Target: glycine cleavage system H protein, mitochondrial, from Saccharomycetaceae (the sequence may be a single domain of it).

Target sequence: MLRTTRLWTTRMPTVSKLFLRNSSGNALNKNKLPFLYSSQGPQAVRYTSQHEWIAVHQDKTAFVGITKYATDALGDATYVELPEVGTEIAQGESLGSIESVKSASEIYQPADGTVEEINTNLEENPGVVNEDPMGDGWLVKMKLGEGVNVEQVEGLMSLEQYEKTLVHDD

Starting binder, a 65-residue minibinder: DERFRRFLDRLLDVFYDKRLQYERYVEDEGLRRGWGPKEYEKAYVKYVEHLLRIFKILLEEYLNQ

Predicted starting complex, target first:
Amino acid sequence: MLRTTRLWTTRMPTVSKLFLRNSSGNALNKNKLPFLYSSQGPQAVRYTSQHEWIAVHQDKTAFVGITKYATDALGDATYVELPEVGTEIAQGESLGSIESVKSASEIYQPADGTVEEINTNLEENPGVVNEDPMGDGWLVKMKLGEGVNVEQVEGLMSLEQYEKTLVHDD
Amino acid sequence: DERFRRFLDRLLDVFYDKRLQYERYVEDEGLRRGWGPKEYEKAYVKYVEHLLRIFKILLEEYLNQ
């Protein structure tokens, strides 16, 4: 008789309180266009040390925005400057800027690409950047260069790596 | 009149801070990226446009209170 004796089945808590507290507002919003653009979602989501994010889909379409951390530091956005459609922008070049009364932030391109679309909603509703920076607050949609693989681009981090770079001020 | 004085003080403080931010930005970016006169002119125009947007915002707050 084959009887598998279970020594112990330890029931794990259904949801760890620590795990929920470690969930980041810097994760891509799975209910919005930057994720839902393709049926499988993005192949990769990467972050810069200057608080830009890029979500790349299989067809080399990518969405770019700034993180929740960046929007918290910026304050309430009052104006967003975005590039013209068709502009080719190299990694590290400016793709635009976001202004508040408090400050301004230049936004730098995470990887080589060509602007395919801009988020025109931000022209009249810049505060959407603060409300949903990882979703409806996306800035530009790009077509990446043929040989660009954001998982191999120097300076781009995973969400976990990015969050380790943030200030821990206790 | 006290409200107007506070509006002016806030406006001047914000403009002063923006001038310092702008001067630092163009110094750092101009050196890092090797800007010529055209790039400096564009940066100045952006800066002036930002000041005008700030002025409009603060003025509207004053007038609507």
């Amino acid at each position: 008789m084959l009887r598998t004796t279970r020594l112990w089945t330890t029931r794990m808590p259904t949801v760890s309180k620590l795990f929920l507290r470690n969930s980041s507002g810097n994760a891509l919003n799975k209910n919005k266009l930057p994720f839902l653009y393709s049926s499988q979602g993005p192949q990769a989501v990467r972050y810069t040390s200057q608080h830009e994010w890029i979500a790349v889909h299989q067809d080399k379409t990518a969405f770019v925005g700034i993180t929740k951390y960046a929007t918290d530091a910026l304050g309430d956005a009052t104006y967003v400057e975005l590039p013209e459609v068709g502009t080719e922008i190299a990694q590290g070049e400016s793709l635009g800027s976001i202004e508040s009364v408090k400050s301004a932030s230049e936004i730098y391109q995470p990887a080589d690409g060509t602007v395919e679309e801009i988020n025109t909603n931000l022209e009249e509703n810049p505060g959407v950047v603060n409300e949903d920076p990882m979703g409806d607050g996306w800035l530009v949609k790009m077509k990446l260069g043929e040989g660009v693989n954001v998982e191999q681009v120097e300076g781009l981090m995973s969400l976990e790596q990015y969050e380790k770079t943030l200030v821990h001020d206790d | 009149d006290e409200r107007f004085r506070r509006f002016l003080d806030r406006l001047l403080d914000v403009f002063y801070d923006k001038r310092l931010q702008y001067e630092r930005y163009v110094e750092d970016e101009g050196l890092r990226r090797g800007w010529g006169p055209k790039e400096y002119e564009k940066a100045y125009v952006k800066y002036v446009e930002h000041l005008l947007r700030i002025f409009k915002i603060l003025l509207e707050e004053y007038l609507n209170q």

Every structure here is a model, and every effect on binding is read from a computed score of the interface; nothing has been measured at the bench.

The first design makes the swap K46R. K46 sits on the binder's second helix, where its positive charge forms salt bridges with two acids on the target's strands, E81 and E106. Arginine keeps the charge but is bulkier. Compared with the starting binder, which is the working design at this point, the predicted effect is negative, and K46 stays. The model no longer settles on a placement it trusts, so there are no new contacts to read. Since the charge is unchanged, the likely problem is arginine's different size and shape between the two acids.

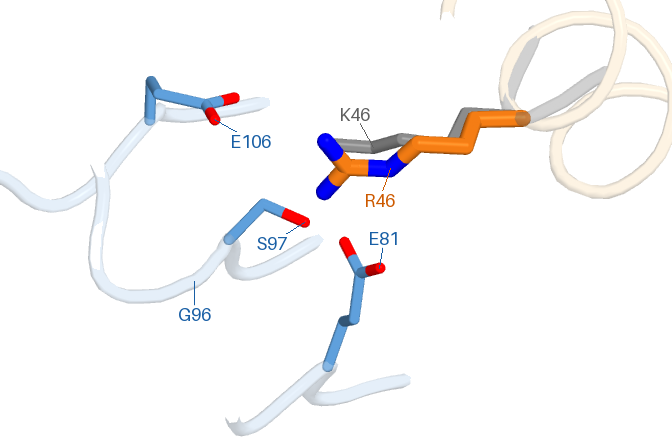
Close-up of K46R laid onto the earlier design's pose, with the old side chain in gray, the new one in orange and the target's E81, G96, S97 and E106 in blue. Here and below, any dashes link polar atoms that lie close in one sampled model; a bond that most other predictions lack is treated as absent in the text.

Next comes R33D, near the end of the binder's first helix. R33 reaches a target loop, where it hydrogen-bonds to the backbone of G92 and forms a salt bridge with E93. Aspartate is shorter and carries the opposite charge. By the model, this design is less likely to bind than the working design, so R33 is kept. No reliable arrangement of the two chains comes out of the prediction. A probable reason is charge: an acid at position 33 would face the target's E93, and like charges repel.

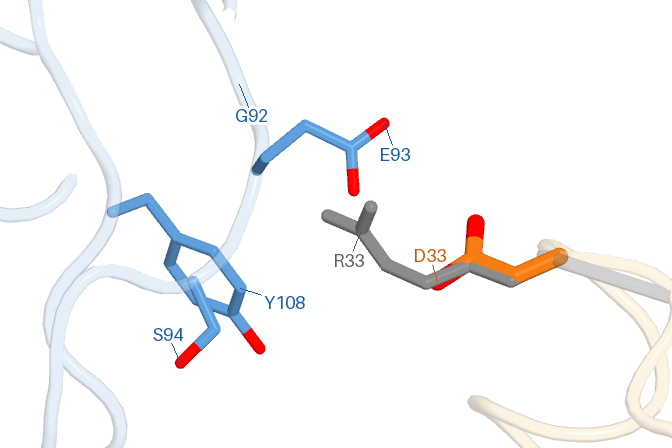
Close-up of R33D laid onto the earlier design's pose, with the target's G92, E93, S94 and Y108.

The third design is R53L, on the second helix. R53 does two jobs in the working design: it packs against the target's Y79 and forms a salt bridge with the target's E99. Leucine can offer greasy contact but has no charge. The design is far inferior by the score, and R53 stays in place. The predicted complex loses its definition, so leucine's own contacts can't be judged. The loss of a positive charge opposite E99 probably accounts for much of the drop.

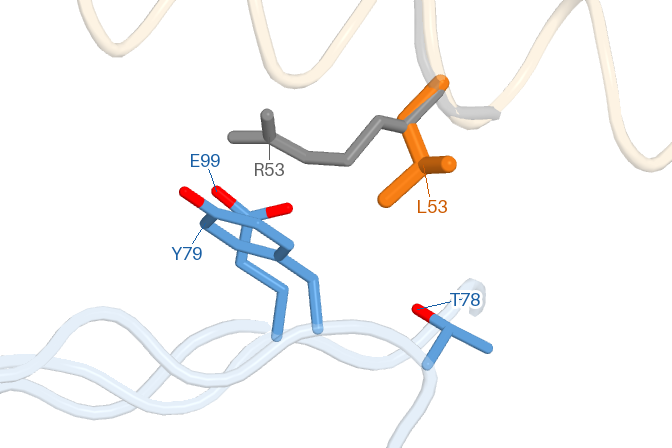
Close-up of R53L laid onto the earlier design's pose, with the target's T78, Y79 and E99.

K18A trims a long, charged side chain on the first helix down to a methyl group. In the working design, K18 hydrogen-bonds to the backbone of V101 and K102 in a target loop. Without it, the design ranks higher than the working design, and K18A is carried forward. A18 has no steady contact with the target, but the binder shifts in its modelled pose. V14 now packs on the target's V101, Q21 hydrogen-bonds to the backbone of A104, and Y25 packs on E106, while H50 gives up its hydrogen bond to the backbone of S100. The smaller side chain may let the binder settle into a position where its neighbors do more.

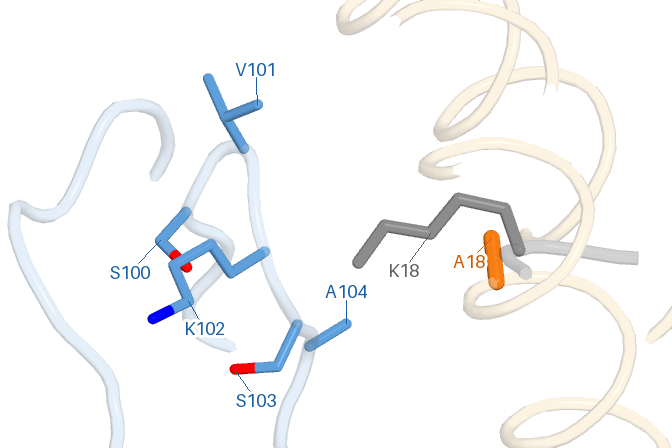
Close-up of K18A, with the target's S100, V101, K102, S103 and A104.

Two swaps on the first helix come together in the next design, D17N + Y25F. D17 has no steady contact with the target, while Y25 packs on the target's E106. One swap removes a negative charge and the other removes a hydroxyl from an aromatic ring. The pair is predicted to be beneficial relative to the working design, and both swaps are carried forward. N17 still touches nothing steadily, and F25 packs on E106 just as Y25 did. The listed contacts therefore don't explain the gain, and nothing here separates the share of one swap from that of the other.

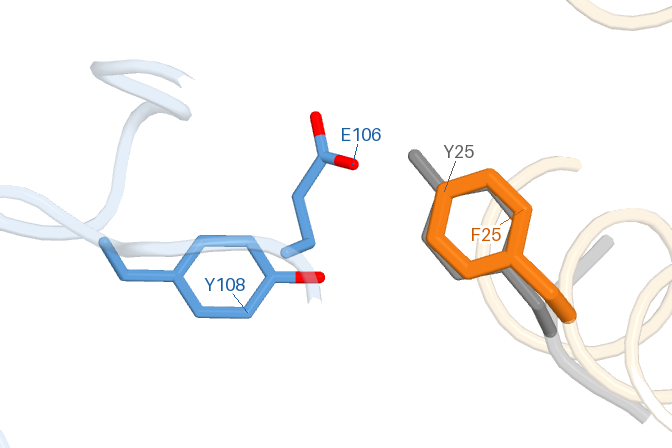
Close-up of Y25F, with the target's E106 and Y108.

R10A + F25M also changes the first helix in two places. R10 only grazes the target's V101, whereas F25 packs on E106. Alanine shortens the first side chain, and methionine replaces a flat ring with a flexible chain. Against the working design, the predicted effect is strongly negative, and neither swap is kept. A10 and M25 both lack steady target contacts. Q21 now packs on A104 but loses its hydrogen bond to the backbone of K102, and R33 packs on Y108. Losing the aromatic contact with E106 may matter, though the pairing leaves the blame undivided.

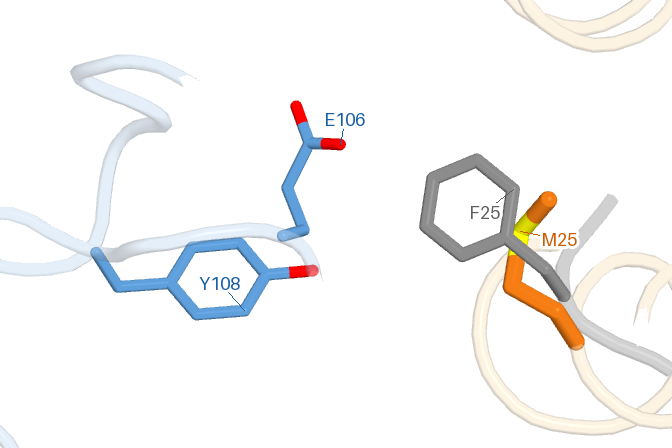
Close-up of F25M, with the target's E106 and Y108.

On the second helix, K46I + I57L changes one charged and one greasy position. K46 holds its salt bridges with the target's E81 and E106, and I57 packs on T78 and V101. Isoleucine removes the charge at 46, while leucine at 57 keeps a similar size and greasiness. This design ranks much lower than the working design, which stays as it was. The model finds no dependable pose. An uncharged side chain can't answer two acids, so K46I is a plausible contributor, but the effect of I57L alone remains unknown.

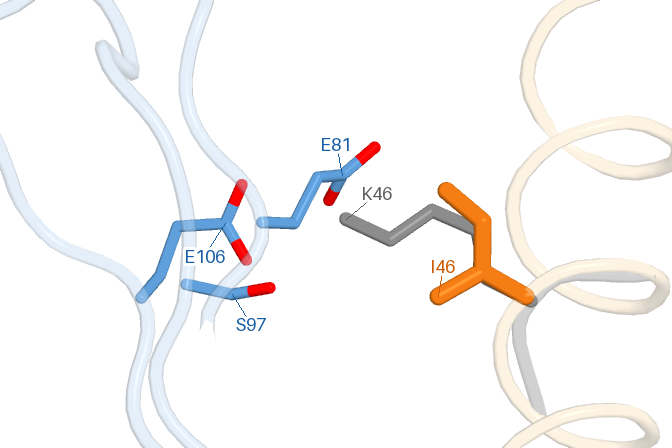
Close-up of K46I laid onto the earlier design's pose, with the target's E81, S97 and E106.

Q21M + K46Y pairs a swap on each helix. Q21 hydrogen-bonds to the backbone of K102 and A104 and packs on S103, all in or beside the same target loop. K46 again bridges E81 and E106. Methionine is roughly as long as glutamine but lacks its polar end, and tyrosine brings a ring without a positive charge. By the model, the design is far less likely to bind than the working design, and both swaps are dropped. The chains have no convincing placement together. Both changes remove a polar or charged partner, which probably hurts, but the result can't be divided between them.

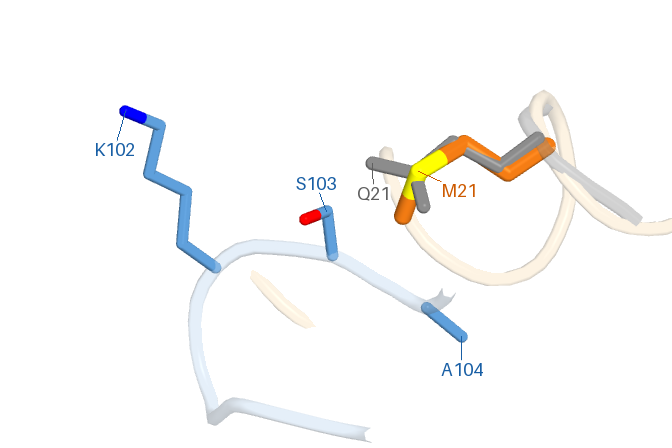
Close-up of Q21M laid onto the earlier design's pose, with the target's K102, S103 and A104.

E29F + R53L again touches both helices. E29 hydrogen-bonds to and packs on the target's Y108, while R53 packs on Y79 and pairs with the acid E99. Both replacements are greasy and uncharged. The combination is far inferior to the working design by the score, so E29 and R53 stay. Again there is no pose solid enough to show what the new side chains do. R53L was already strongly unfavorable by itself in the starting binder, so it may account for much of this result; what phenylalanine does at 29 is left open.

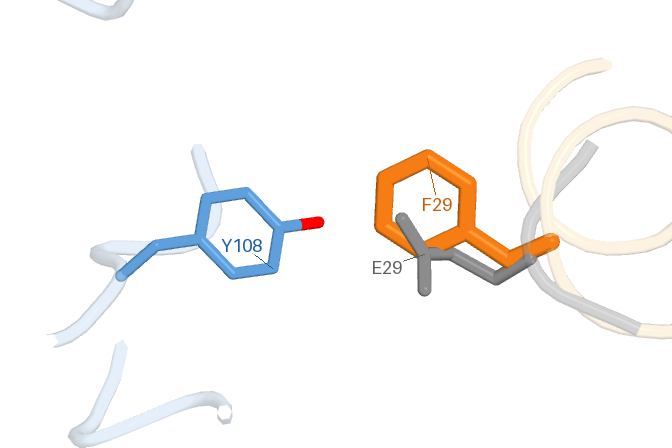
Close-up of E29F laid onto the earlier design's pose, with the target's Y108.

F55Y adds a hydroxyl to a ring on the second helix. F55 has no steady contact with the target in the working design. The swap is predicted to be neutral: the score barely distinguishes the two designs, and the working design keeps F55. Y55 also stays clear of the target. The one listed change is elsewhere, where E29 stops packing on Y108, and it comes with no clear cost. A small change at a position that doesn't meet the target would be expected to matter little.

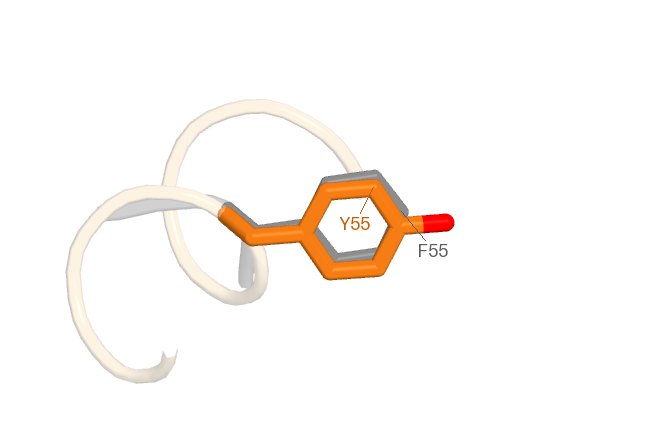
Close-up of F55Y, where no target residue is close enough to be drawn.

H50M, also on the second helix, replaces a polar ring with a greasy chain. H50 packs on the target's E99 and hydrogen-bonds to it. The swap is predicted to be strongly deleterious compared with the working design, and H50 remains. M50 still packs on E99 but has lost the hydrogen bond. The pose also shifts, and Q21 no longer hydrogen-bonds to the backbone of A104. The likely reason is polarity: methionine can lie against an acid but offers it no hydrogen bond or charge.

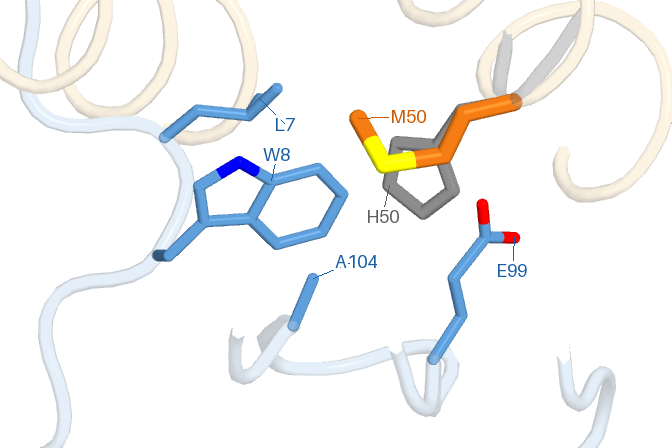
Close-up of H50M, with the old binder laid onto the new pose and the target's L7, W8, E99 and A104.

Q21E tests a side chain of almost the same size with a negative charge. In the working design, Q21 hydrogen-bonds to the backbone of K102 and A104 and packs on S103. This design ranks lower, and Q21 is retained. E21 keeps its packing on S103 and its bond to the backbone of A104, and adds a hydrogen bond to S103, but loses the one to the backbone of K102. Elsewhere, H50 gains packing on A104 and E29 loses packing on Y108. The contacts are mixed rather than plainly poorer; a neutral amide may simply suit this loop better than an acid.

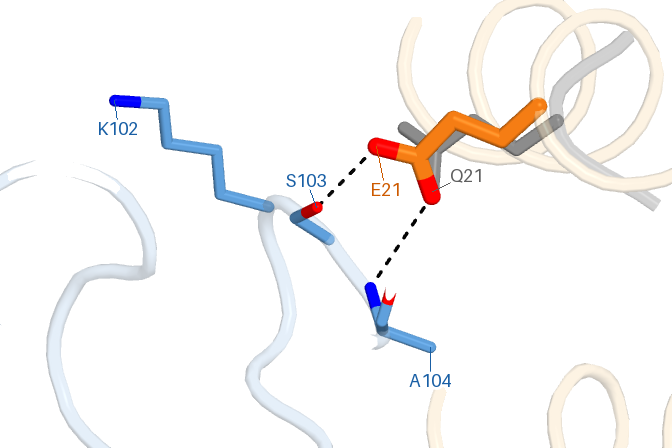
Close-up of Q21E, with the target's K102, S103 and A104.

R53E returns to the arginine that packs on the target's Y79 and forms a salt bridge with E99. Glutamate is shorter and reverses the charge. The predicted effect is strongly negative against the working design, and R53 stays. The model can't place the complex with any assurance. Charge offers a straightforward explanation: an acid at 53 would sit near the target's own acid, exchanging attraction for repulsion.

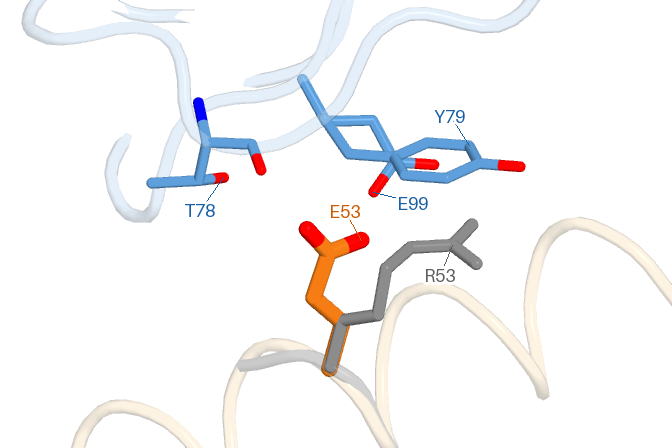
Close-up of R53E laid onto the earlier design's pose, with the target's T78, Y79 and E99.

R10Y puts an aromatic ring near the start of the first helix. R10 makes only marginal contact with the target's V101. By the model, the design is less likely to bind than the working design, so R10 is kept. Y10 touches V101 as lightly as arginine did, while L58 on the second helix now packs on that same valine. On paper the contacts look no poorer, so they don't explain the drop.

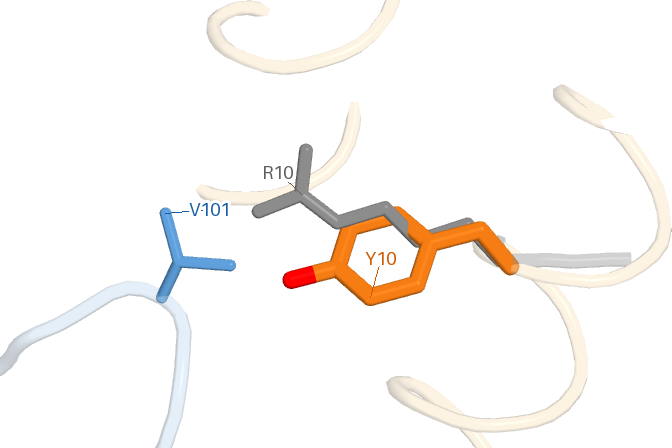
Close-up of R10Y, with the old binder laid onto the new pose and the target's V101.

F25L changes one greasy side chain for another, without the ring. F25 packs on the target's E106. The design is inferior to the working design by the score, and F25 stays. L25 loses E106 and just brushes Y108. R33 begins to pack on Y108, but E29 loses both its hydrogen bond to that tyrosine and its packing there. Greasiness alone seems not to be enough; the broad, flat ring probably makes the better contact here.

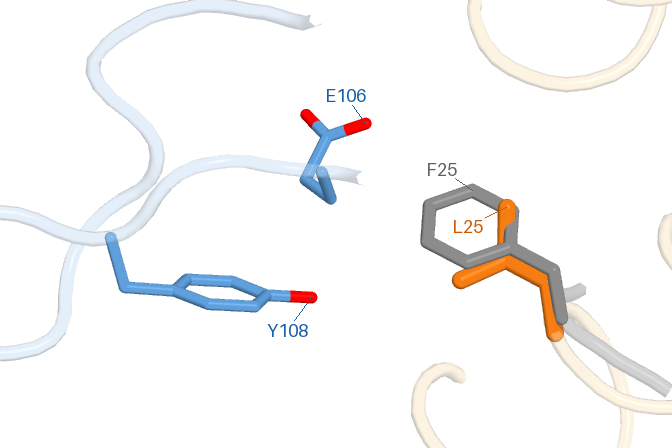
Close-up of F25L, with the target's E106 and Y108.

F25W + R53K keeps an aromatic ring at 25 and a positive charge at 53. F25 packs on E106; R53 packs on Y79 and forms a salt bridge with E99. Tryptophan is larger than phenylalanine, and lysine is slimmer than arginine. The pair ranks far lower than the working design, and neither swap is adopted. No trustworthy pose emerges. Keeping the general chemistry isn't sufficient, so size or shape may be at fault, but the design doesn't show at which position.

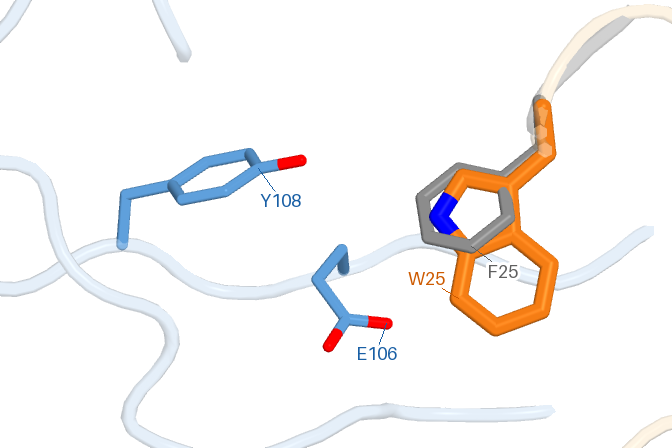
Close-up of F25W laid onto the earlier design's pose, with the target's E106 and Y108.

L58F enlarges a greasy side chain on the second helix. L58 sits at the edge of the interface, with only a faint touch on the target's V101. The swap is predicted to be deleterious relative to the working design, which keeps L58. F58 does pack on V101, so the design scores worse despite a firmer local contact. The contacts don't say why; the larger ring may cost something elsewhere.

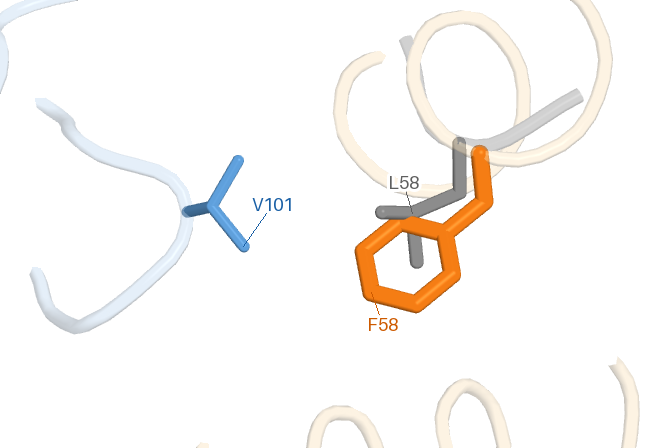
Close-up of L58F, with the target's V101.

H50R returns to the second helix, where H50 packs on and hydrogen-bonds to the target's E99. Arginine is longer and brings a full positive charge. The predicted effect is positive: this design outranks the working design, and H50R is carried forward. R50 packs on E99, S103 and A104 and hydrogen-bonds to the backbone of S100, V101 and S103. In exchange, Q21 loses its bond to the backbone of A104 and E29 loses its packing on Y108. The longer, charged side chain probably helps by reaching more of the loop while staying beside an acid.

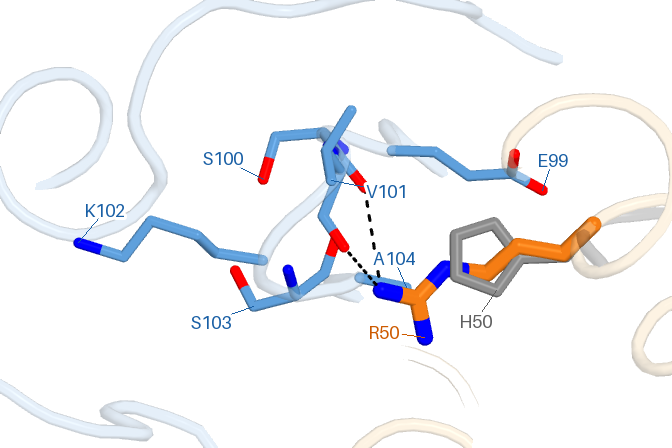
Close-up of H50R, with the old binder laid onto the new pose and the target's E99, S100, V101, K102, S103 and A104.

That is the last design, and the working design is now the best overall. It carries K18A, D17N, Y25F and H50R, and its predicted binding is far better than that of the starting binder.

Final binder: DERFRRFLDRLLDVFYNARLQYERFVEDEGLRRGWGPKEYEKAYVKYVERLLRIFKILLEEYLNQ

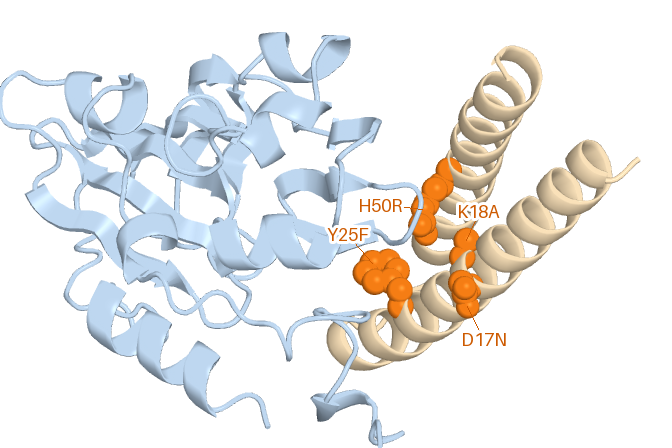
The whole final complex, with the target in pale blue, the binder in pale orange and the side chains that differ from the start shown as orange spheres.

The predictions favor a binder that brings positive charge to this target's acidic strands and polar reach to the loop from S100 to S103. On the second helix, K46 answers E81 and E106, and R53 answers E99 while packing on Y79. Both look demanding. Even the charge-keeping K46R is predicted to be worse, while losing or reversing the charge at 53 is strongly unfavorable. Lysine at 53 was tried only alongside F25W, so its own effect is uncertain. On the first helix, R33 suits G92 and E93, and an acid there is best avoided.

Position 50 favors a long, positively charged side chain that can serve both E99 and the loop: arginine scores above histidine, and methionine far below it. Position 21 favors a neutral, polar glutamine; glutamate does worse, and methionine did badly only in company with K46Y. Position 25 favors phenylalanine's ring against E106. Leucine is worse there, while the results for methionine and tryptophan are clouded by their partner swaps, as is the gain from Y25F by D17N.

Not every contact is worth keeping, and not every new one helps. Removing K18 improves the prediction despite the loss of its hydrogen bonds, while extra packing on V101 accompanies lower scores in both R10Y and L58F. I57 packs on T78 and V101 and E29 bonds to Y108 in the final model, but neither was tested alone, so keeping them is the cautious choice rather than a proven need. Away from the target, F55 tolerates a small change.